The target is the multiubiquitin domain-containing protein from unclassified Hydrogenophaga; the sequence used may be one domain of it.

Target sequence: MTAENTSAAKDSDRKQVYKITIDKVHFDVLQPLISGAALLQLAGKVPVDQFGVYIKRKGAQPERIGLDEDVDLREPGVEHFVTLPLDQTEG

Starting nanobody (the binder): QVQLVESGGGLVQAGGSLRLSCAASGFTFSSKTMRWYRQAPGKEREWVAAIRSKNSRTYYADSVKGRFTISRDNAKNTVYLQMNSLKPEDTAVYYCNVGLIESSGYLTHYWGQGTQVTVSA

The two are predicted to dock like this:
């Protein structure tokens, strides 16, 4: 374990990067668990309570992610997201 | 004021157990996902575990799955991390975390000051 140091030492500097898209724009996420609010903020969709965020899976209808709901980027098919403005109805 | 105060750290031999606590105040605890992170010397802070509101679902980093258990007591505004089968590589400062959506509509993460866990060989 001496020739250039092990790959383990080098790997500590190359954190796992989760590559996703939000509205077809590419982003890097450095941890696997991310909330709907964090996705919206990452995509510049602020204030976050004025937008919905949805996971898009091949062959299925988009599924809405709650603002405090976490998705696990380690799971297959959790990679592509879309956002839509919420209807703003004056109360 | 949002406050998170971790406790329960200490020195323990490999194979031992510790239970960490995080007392929370200044927000509606029962409706928020609570998280544990840790940071070893010279390394980036890393996520360890999460528990959703109402104690309905838990999530773990692969390195701790099966050894650590996150739980919460909403009556005490406290989140726990039970750490079993501890290894020297679990040595770190452990942090409690919550993300809150401010009135401005921006997500802000809050952190405690941390509690030291040291696992001797």
């Amino acid at each position: 374990m001496t020739a250039e140091n092990t790959s383990a030492a080098k790997d500590s500097d190359r954190k796992q990067v989760y590559k996703i898209t939000i509205d077809k724009v590419h982003f890097d996420v450095l941890q696997p668990l991310i909330s709907g609010a964090a996705l919206l903020q990452l995509a510049g969709k602020v204030p976050v309570d004025q937008f919905g965020v949805y996971i898009k899976r091949k062959g299925a209808q988009p599924e809405r992610i709650g603002l405090d709901e976490d998705v696990d980027l380690r799971e297959p098919g959790v990679e592509h997201f879309v956002t839509l403005p919420l209807d703003q109805t004056e109360g | 004021q949002v406050q998170l105060v971790e406790s329960g750290g200490g020195l323990v031999q490999a194979g031992g157990s510790l239970r960490l606590s995080c007392a929370a105040s200044g927000f509606t605890f029962s409706s928020k996902t609570m998280r544990w992170y840790r940071q070893a010397p010279g390394k980036e802070r890393e996520w360890v575990a999460a528990i959703r509101s109402k104690n309905s679902r838990t999530y773990y980093a692969d390195s701790v799955k099966g050894r650590f258990t996150i739980s919460r007591d909403n009556a005490k505004n406290t989140v726990y991390l039970q750490m079993n089968s501890l290894k020297p590589e679990d040595t770190a400062v452990y942090y409690c975390n919550v993300g809150l959506i401010e009135s401005s509509g921006y997500l802000t993460h809050y952190w405690g000051q941390g509690t030291q866990v040291t696992v001797s060989a």

All structures and binding effects described here are computed estimates, and only experiments could confirm them.

## Candidate 1: Gly105Lys and Leu107Ile

Both swaps fall in the binder's CDR3 (residues are numbered sequentially along each chain). In the starting design, Gly105 shares a backbone-to-backbone hydrogen bond with target Val48. Leu107 packs against target Ala37 and Ala38, on a helix, and its backbone hydrogen-bonds to Gln41.

The pair is predicted to weaken binding, so the starting design remains the running best. Ile107 keeps all of leucine's contacts, and Lys105 keeps the backbone bond while adding contact with target Pro47. Elsewhere, binder Tyr37 loses its hydrogen bond to target Gln31. That loss may contribute, but the pair does not show which swap is responsible.

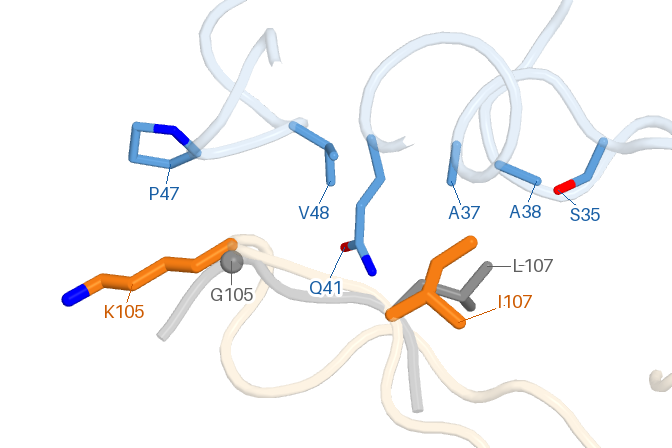
Close-up of Leu107Ile and Gly105Lys, with the old side chains gray, the new ones orange, and target residues Ser35, Ala37, Ala38, Gln41, Pro47 and Val48 blue. Here and below, any dashes link polar atoms that lie close in one sampled model; only those that persist from model to model count as bonds in the text.

## Candidate 2: Gly105Phe

This swap returns to Gly105 in the starting design, where the residue has no side chain and meets the target through its backbone bond to Val48. Phenylalanine puts a large aromatic ring there.

The modelled interaction gets much weaker, and the swap is dropped. The model no longer places the binder reliably, so no new contacts can be read. A likely reason is size: the ring needs room that glycine does not.

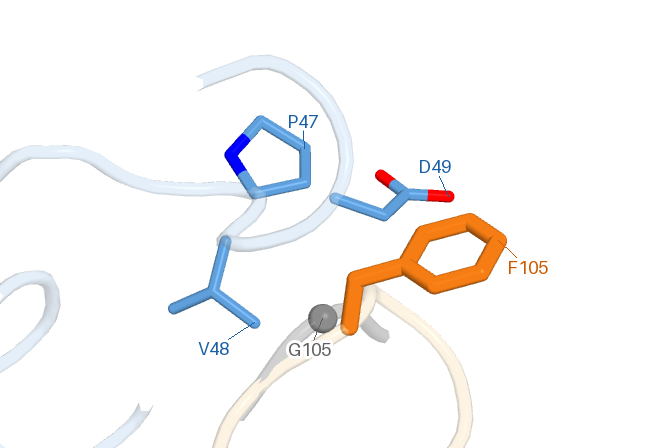
Close-up of Gly105Phe, with target residues Pro47, Val48 and Asp49.

## Candidate 3: His109Tyr

His109 lies near the end of CDR3 and makes no steady contact with the target in the starting design. The swap exchanges one aromatic side chain for a larger one that carries a hydroxyl.

The swap is predicted to strengthen binding, and the design with Tyr109 becomes the running best. Tyr109 makes only slight contact with target Ala38, while binder Trp47 now also packs against target Arg74. These gains are modest and may explain only part of the improvement.

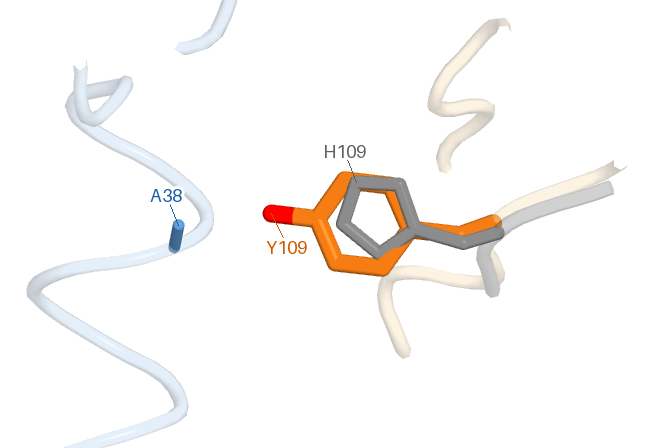
Close-up of His109Tyr, with target residue Ala38.

## Candidate 4: Ser104Ala and Tyr106Ile

Two neighboring CDR3 positions change on the Tyr109 design. Ser104 lightly touches target Pro47, and Tyr106 packs against target Val46; both target residues are in a loop. Alanine removes a hydroxyl, and isoleucine replaces an aromatic ring with a branched aliphatic chain.

This candidate is less likely to bind, by the model, and the running best is unchanged. Ala104 still grazes Pro47 and Ile106 still packs against Val46, so the contacts do not explain the loss. Nor can it be assigned to either swap.

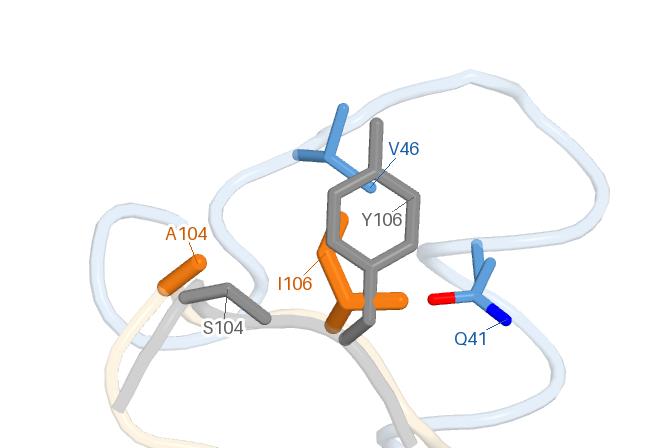
Close-up of Tyr106Ile and Ser104Ala, with target residues Gln41 and Val46.

## Candidate 5: Ile101Met

Ile101, in CDR3, sits among three nonpolar target residues: Ala37 on the helix, and Val48 and Leu67 in loops. Methionine is also nonpolar, but longer, unbranched and more flexible.

The swap is predicted to be strongly deleterious and is not kept. Met101 still packs against Val48 and Leu67 but loses Ala37, and the whole pose shifts. Leu107 also loses Ala37, and Trp47 loses Leu33, while Thr33 and Arg35 pick up hydrogen bonds to Asp70 and to the backbone of Leu33. The likely reason is shape: methionine seems to fill this nonpolar site less well, and the new polar contacts do not make up for it.

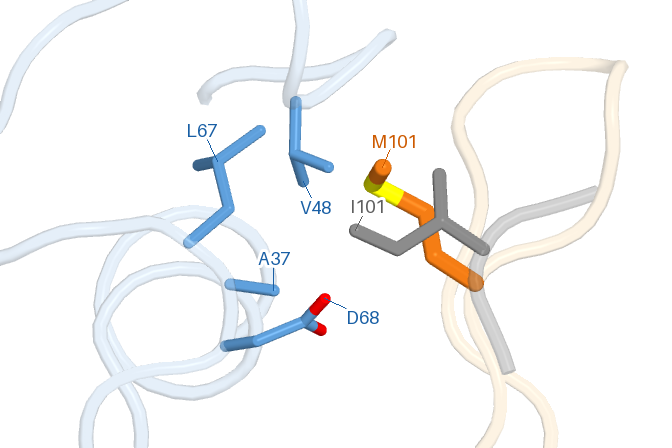
Close-up of Ile101Met, with target residues Ala37, Val48, Leu67 and Asp68.

## Candidate 6: Arg57Asn and Tyr109Phe

Arg57, in CDR2, lightly touches target Glu75. Tyr109, the residue introduced by the earlier swap, lightly touches Ala38. Asparagine removes a positive charge, and phenylalanine keeps the ring but drops the hydroxyl.

Binding is predicted to weaken, and Arg57 and Tyr109 both stay in the running best. Neither new residue makes steady contact with the target. The pose also shifts: Trp47 loses Leu33 and Arg74, and binder Asp62 loses its salt bridge with Arg74, while Thr33 and Arg35 gain hydrogen bonds. The lost salt bridge is a plausible part of the cost, though the two swaps cannot be separated.

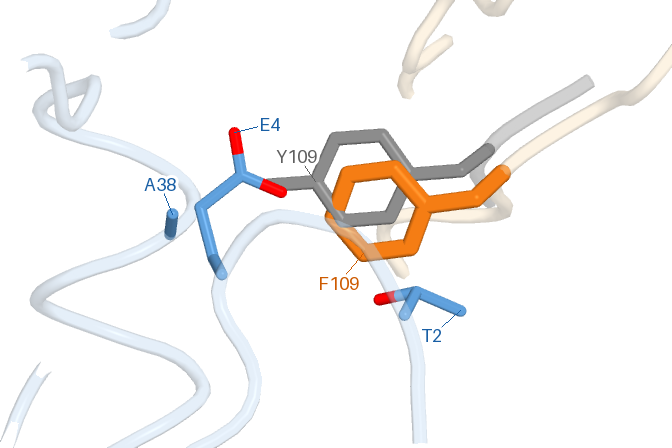
Close-up of Tyr109Phe, with target residues Thr2, Glu4 and Ala38.

## Candidate 7: Ser104Thr and Tyr106Thr

The same two CDR3 positions change again, this time both to threonine. In the running best, Ser104 brushes Pro47 and Tyr106 packs against Val46. Threonine at 104 keeps a hydroxyl and adds a methyl group; at 106 it is much smaller than tyrosine.

The modelled interaction gets weaker, and the pair is set aside. Thr104 still brushes Pro47, but Thr106 no longer packs against Val46 and only grazes Gln41. Lost nonpolar contact at 106 is one possible reason, but the pair alone cannot confirm it.

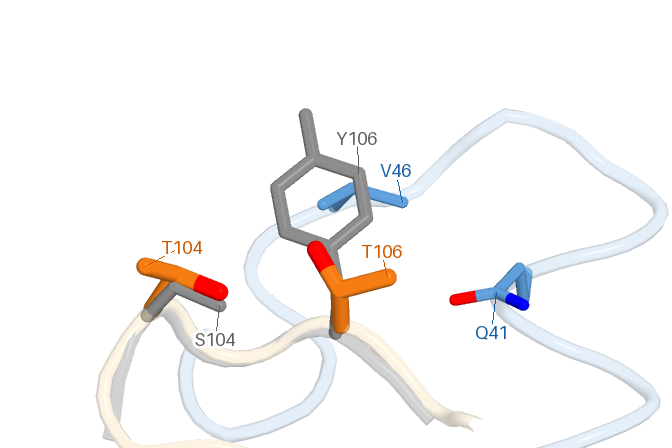
Close-up of Tyr106Thr and Ser104Thr, with target residues Gln41 and Val46.

## Candidate 8: Arg52Ser and Asn55Glu

Both swaps are in CDR2. Arg52 lightly touches target Glu69, and Asn55 makes no steady contact. Serine removes a positive charge, and glutamate adds a negative one.

The pair is predicted to be beneficial, and both swaps join Tyr109 in the running best. Neither Ser52 nor Glu55 makes steady contact with the target, so the contacts do not account for the gain. Because the swaps arrive together, neither can be credited alone.

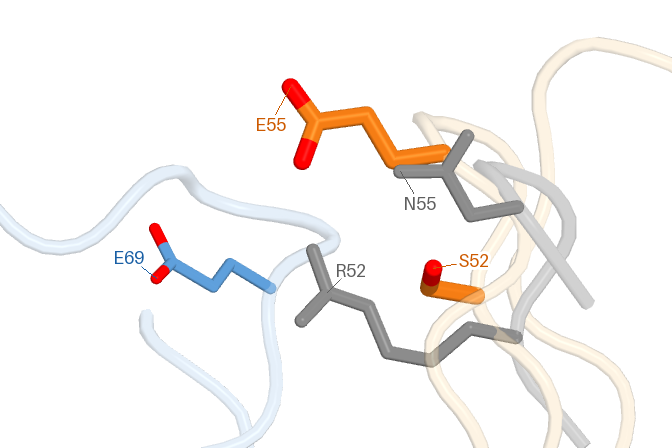
Close-up of Arg52Ser and Asn55Glu, with target residue Glu69.

## Candidate 9: Tyr59Phe and Ser104Asn

Tyr59, at the end of CDR2, packs against target Leu33 on a strand. Ser104 again only touches Pro47. Phenylalanine drops tyrosine's hydroxyl, while asparagine offers a larger polar side chain than serine.

The pair is predicted to be neutral, and the running best stands. Phe59 keeps Leu33 and also packs against Asp72, Asn104 still only touches Pro47, and Arg57 forms a salt bridge with Glu69. The retained ring may explain why losing the hydroxyl at 59 costs little.

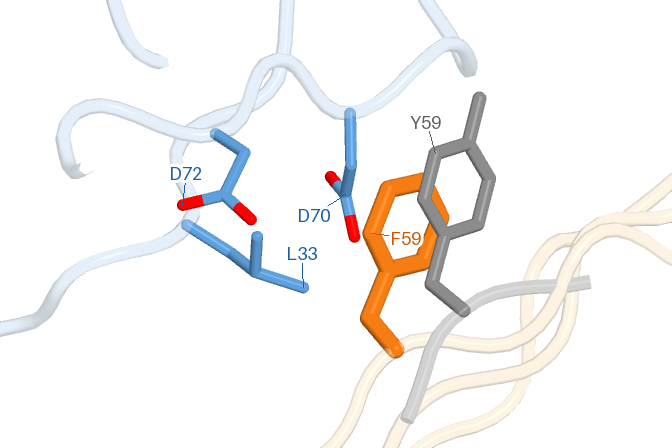
Close-up of Tyr59Phe, with target residues Leu33, Asp70 and Asp72.

## Candidate 10: Tyr59Arg

Tyr59 changes alone here, from an aromatic residue packed against Leu33 to a long, positively charged one.

The model sees essentially no change in binding, so the swap is not carried forward. Arg59 still packs against Leu33 and also reaches Asp72. Its positive charge is at least compatible with the acidic residue nearby, which may offset the loss of the ring.

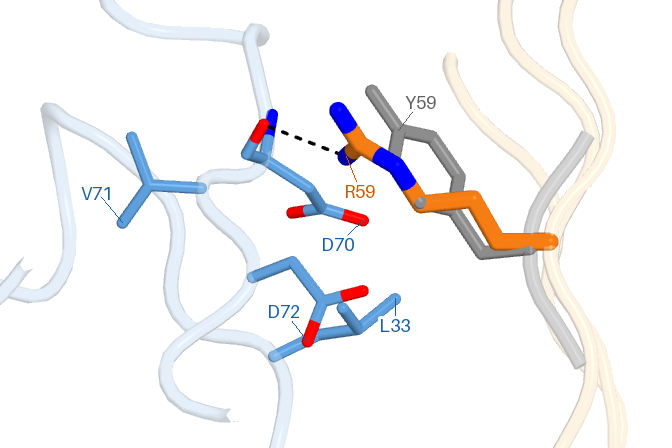
Close-up of Tyr59Arg, with target residues Leu33, Asp70, Val71 and Asp72.

## Candidate 11: Thr33Val and Ile101Ser

Thr33, in CDR1, hydrogen-bonds to target Asp68 through both its backbone and its side chain. Ile101 fills the nonpolar site formed by Ala37, Val48 and Leu67. Valine resembles threonine in size but lacks the hydroxyl; serine is small and polar.

This candidate is far less likely to bind, by the model, and the running best holds. No dependable pose emerges, so there are no new contacts to compare. The pair removes both a hydrogen-bonding side chain and a nonpolar one, either of which could matter.

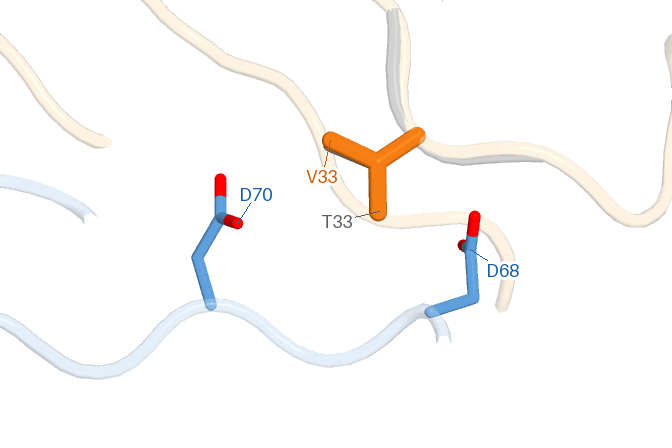
Close-up of Thr33Val laid onto the earlier design's pose, with target residues Asp68 and Asp70.

## Candidate 12: Ser31Val

Ser31, in CDR1, makes marginal contact with target Asp68. Valine replaces its hydroxyl with a nonpolar branched side chain.

Predicted binding is about the same, and Ser31 is retained. Val31 still makes only marginal contact with Asp68, while neighboring Lys32 now forms a salt bridge with that aspartate. Ser31 seems to contribute little, which would explain why its polarity can be lost.

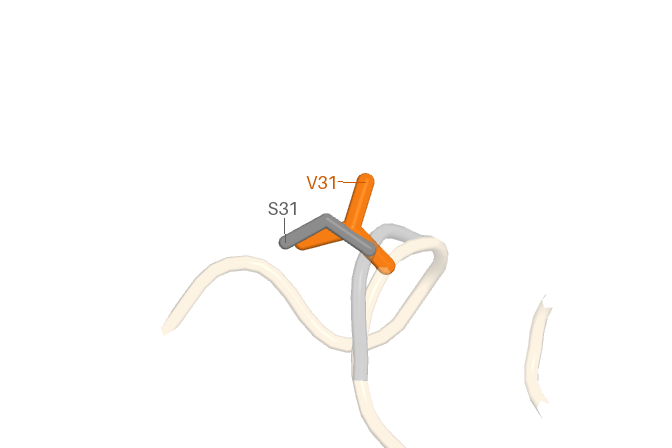
Close-up of Ser31Val, where no target residue is close enough to be drawn.

## Candidate 13: Lys32His and Gly105Ile

Lys32, in CDR1, lightly touches Asp68 in the running best. Gly105, in CDR3, keeps its backbone bond to Val48. Histidine usually carries less positive charge than lysine, and isoleucine adds a branched side chain where glycine has none.

The pair is predicted to weaken binding severely and is rejected. Again the model finds no pose it can rely on. The added bulk at 105 is a reasonable suspect, but the histidine swap may also contribute.

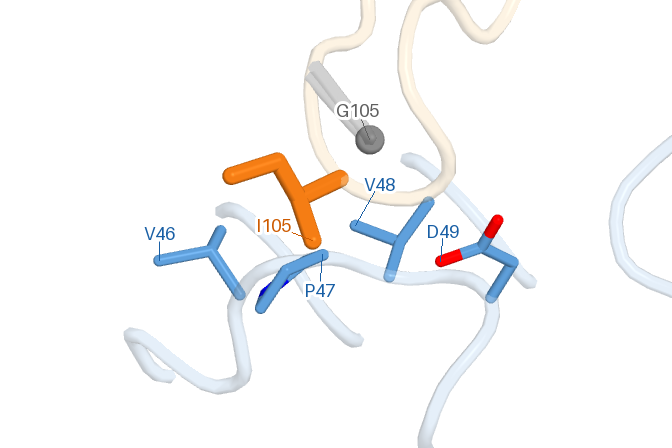
Close-up of Gly105Ile laid onto the earlier design's pose, with target residues Val46, Pro47, Val48 and Asp49.

## Candidate 14: Lys32Arg and Tyr59Trp

Lys32 just touches Asp68, and Tyr59 packs against Leu33. Arginine preserves the positive charge, and tryptophan enlarges the aromatic surface.

The model rates this candidate level with the running best, which does not change. Arg32 forms a salt bridge with Asp68, and Trp59 packs against Leu33, Asp70 and Asp72. The contacts look richer without any predicted gain, and they do not show why.

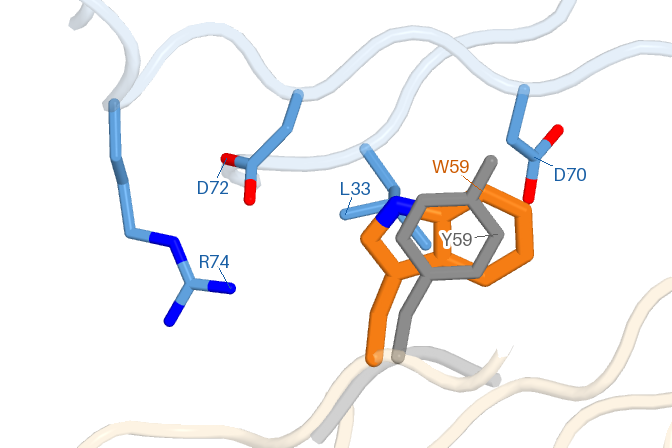
Close-up of Tyr59Trp, with target residues Leu33, Asp70, Asp72 and Arg74.

## Candidate 15: Tyr106Leu

Tyr106 changes alone, from an aromatic residue packed against Val46 to a smaller aliphatic one.

The swap is predicted to be neutral, and Tyr106 stays. Leu106 also packs against Val46. Since both side chains can present nonpolar surface to valine, the aromatic ring does not appear essential.

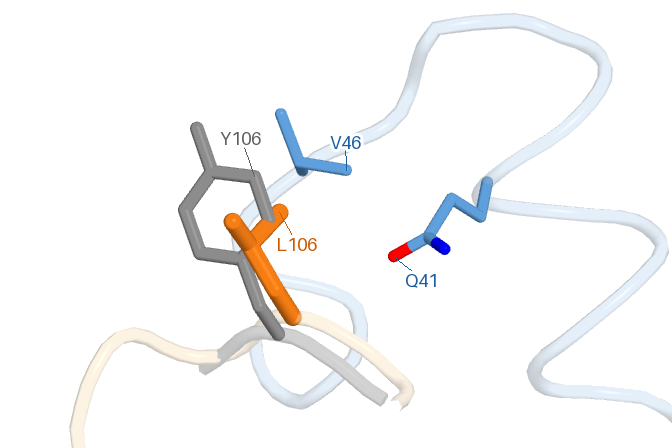
Close-up of Tyr106Leu, with target residues Gln41 and Val46.

## Candidate 16: Gly105Met

Gly105 still bonds backbone to backbone with Val48. Methionine adds a long, flexible, nonpolar side chain.

The modelled interaction gets weaker, and glycine is kept. Met105 preserves the backbone bond and packs against Pro47 and Asp49, so extra contact does not translate into a better prediction. The cost of fitting a side chain here may outweigh what it touches.

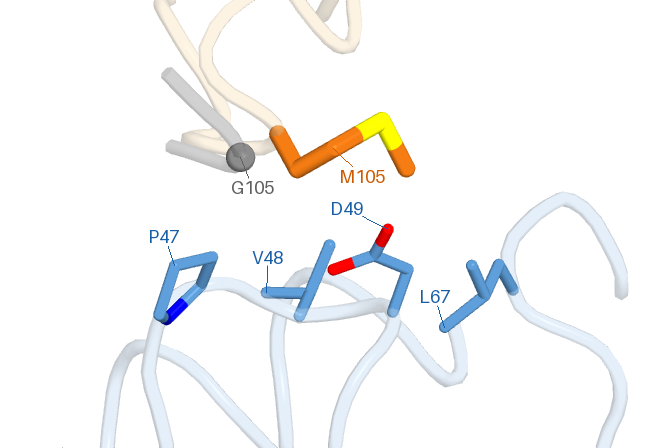
Close-up of Gly105Met, with target residues Pro47, Val48, Asp49 and Leu67.

## Candidate 17: Leu107Lys

Leu107 packs against Ala37 and Ala38, and its backbone hydrogen-bonds to Gln41. Lysine places a charged side chain at this nonpolar contact.

The swap is predicted to be highly deleterious and goes no further. The model cannot settle on a trustworthy pose. Lysine's charge is probably a poor match for the two alanines.

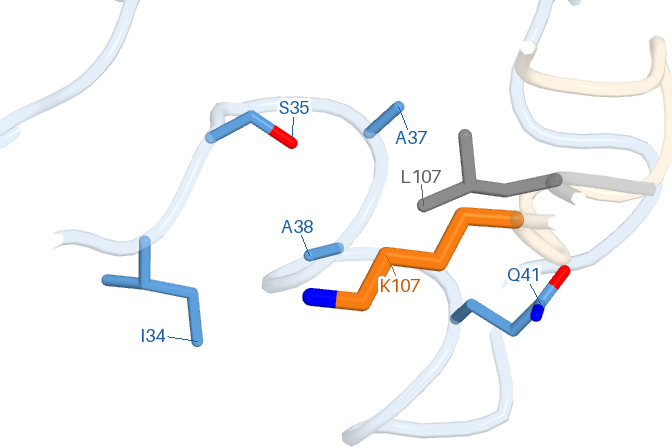
Close-up of Leu107Lys laid onto the earlier design's pose, with target residues Ile34, Ser35, Ala37, Ala38 and Gln41.

## Candidate 18: Tyr106Thr

Threonine is tried at 106 without a change at 104. As before, Tyr106 packs against Val46 in the running best.

Predicted binding is essentially unchanged, and the running best keeps its tyrosine. Thr106 gives up Val46 and only grazes Gln41, suggesting that the Val46 contact adds little to the prediction.

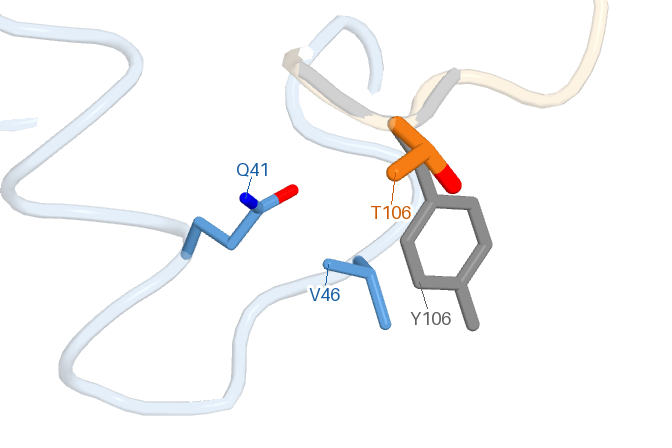
Close-up of Tyr106Thr, with target residues Gln41 and Val46.

## The overall best design

The best design carries three swaps from the start: His109Tyr, Arg52Ser and Asn55Glu. Together they are predicted to strengthen binding by a large margin over the starting nanobody.

Final sequence: QVQLVESGGGLVQAGGSLRLSCAASGFTFSSKTMRWYRQAPGKEREWVAAISSKESRTYYADSVKGRFTISRDNAKNTVYLQMNSLKPEDTAVYYCNVGLIESSGYLTYYWGQGTQVTVSA

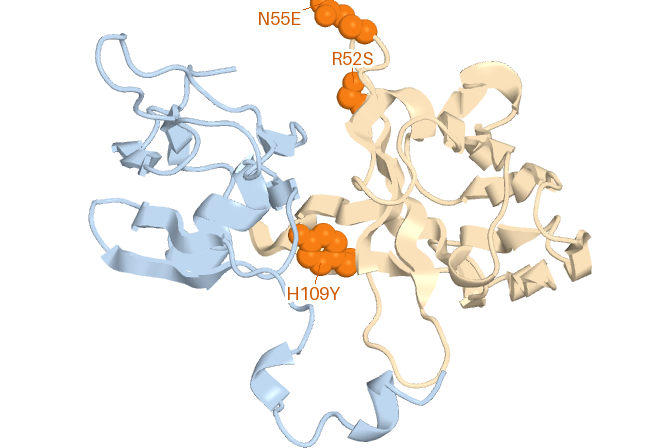
The whole final complex, with the target pale blue, the binder pale orange, and the side chains that differ from the start shown as orange spheres.

## What this target wants from a binder

The predictions favor a CDR3 that matches the target's nonpolar surface closely. Position 101 calls for a compact, branched nonpolar side chain against Ala37, Val48 and Leu67: methionine alone is costly, and serine fails in a pair. Position 107 favors leucine against Ala37 and Ala38. Lysine is strongly disfavored there, while isoleucine remains unresolved because it was tried only alongside a change at 105.

Position 105 favors glycine. Phenylalanine and methionine weaken the prediction on their own, as do lysine and isoleucine in pairs. Keeping the backbone bond to Val48 is not enough to rescue the lysine or methionine versions.

Position 109 favors tyrosine over histidine. Phenylalanine does worse than tyrosine, but only in a pair that also removes Arg57. In CDR2, serine at 52 and glutamate at 55 are favored together, for reasons the contacts do not reveal.

Other positions look more forgiving. Position 59 accepts aromatic side chains or arginine, though phenylalanine and tryptophan were tested only in pairs. Position 106 accepts leucine or threonine alone, so the weaker results from its pairs with changes at 104 may reflect the partner swap, the combination or the earlier background. Valine is tolerated at 31.

Charge and polarity matter around the edges. In the final model, binder Arg35 pairs with target Asp70, Asp62 with Arg74, and Glu44 with Lys15, while Thr33 hydrogen-bonds to Asp68. These are sensible features to preserve, though the salt-bridging residues were never swapped and Thr33 changed only alongside Ile101. Above all, the predictions warn against adding bulk at 105, placing charge at 107, or disturbing the nonpolar fit at 101.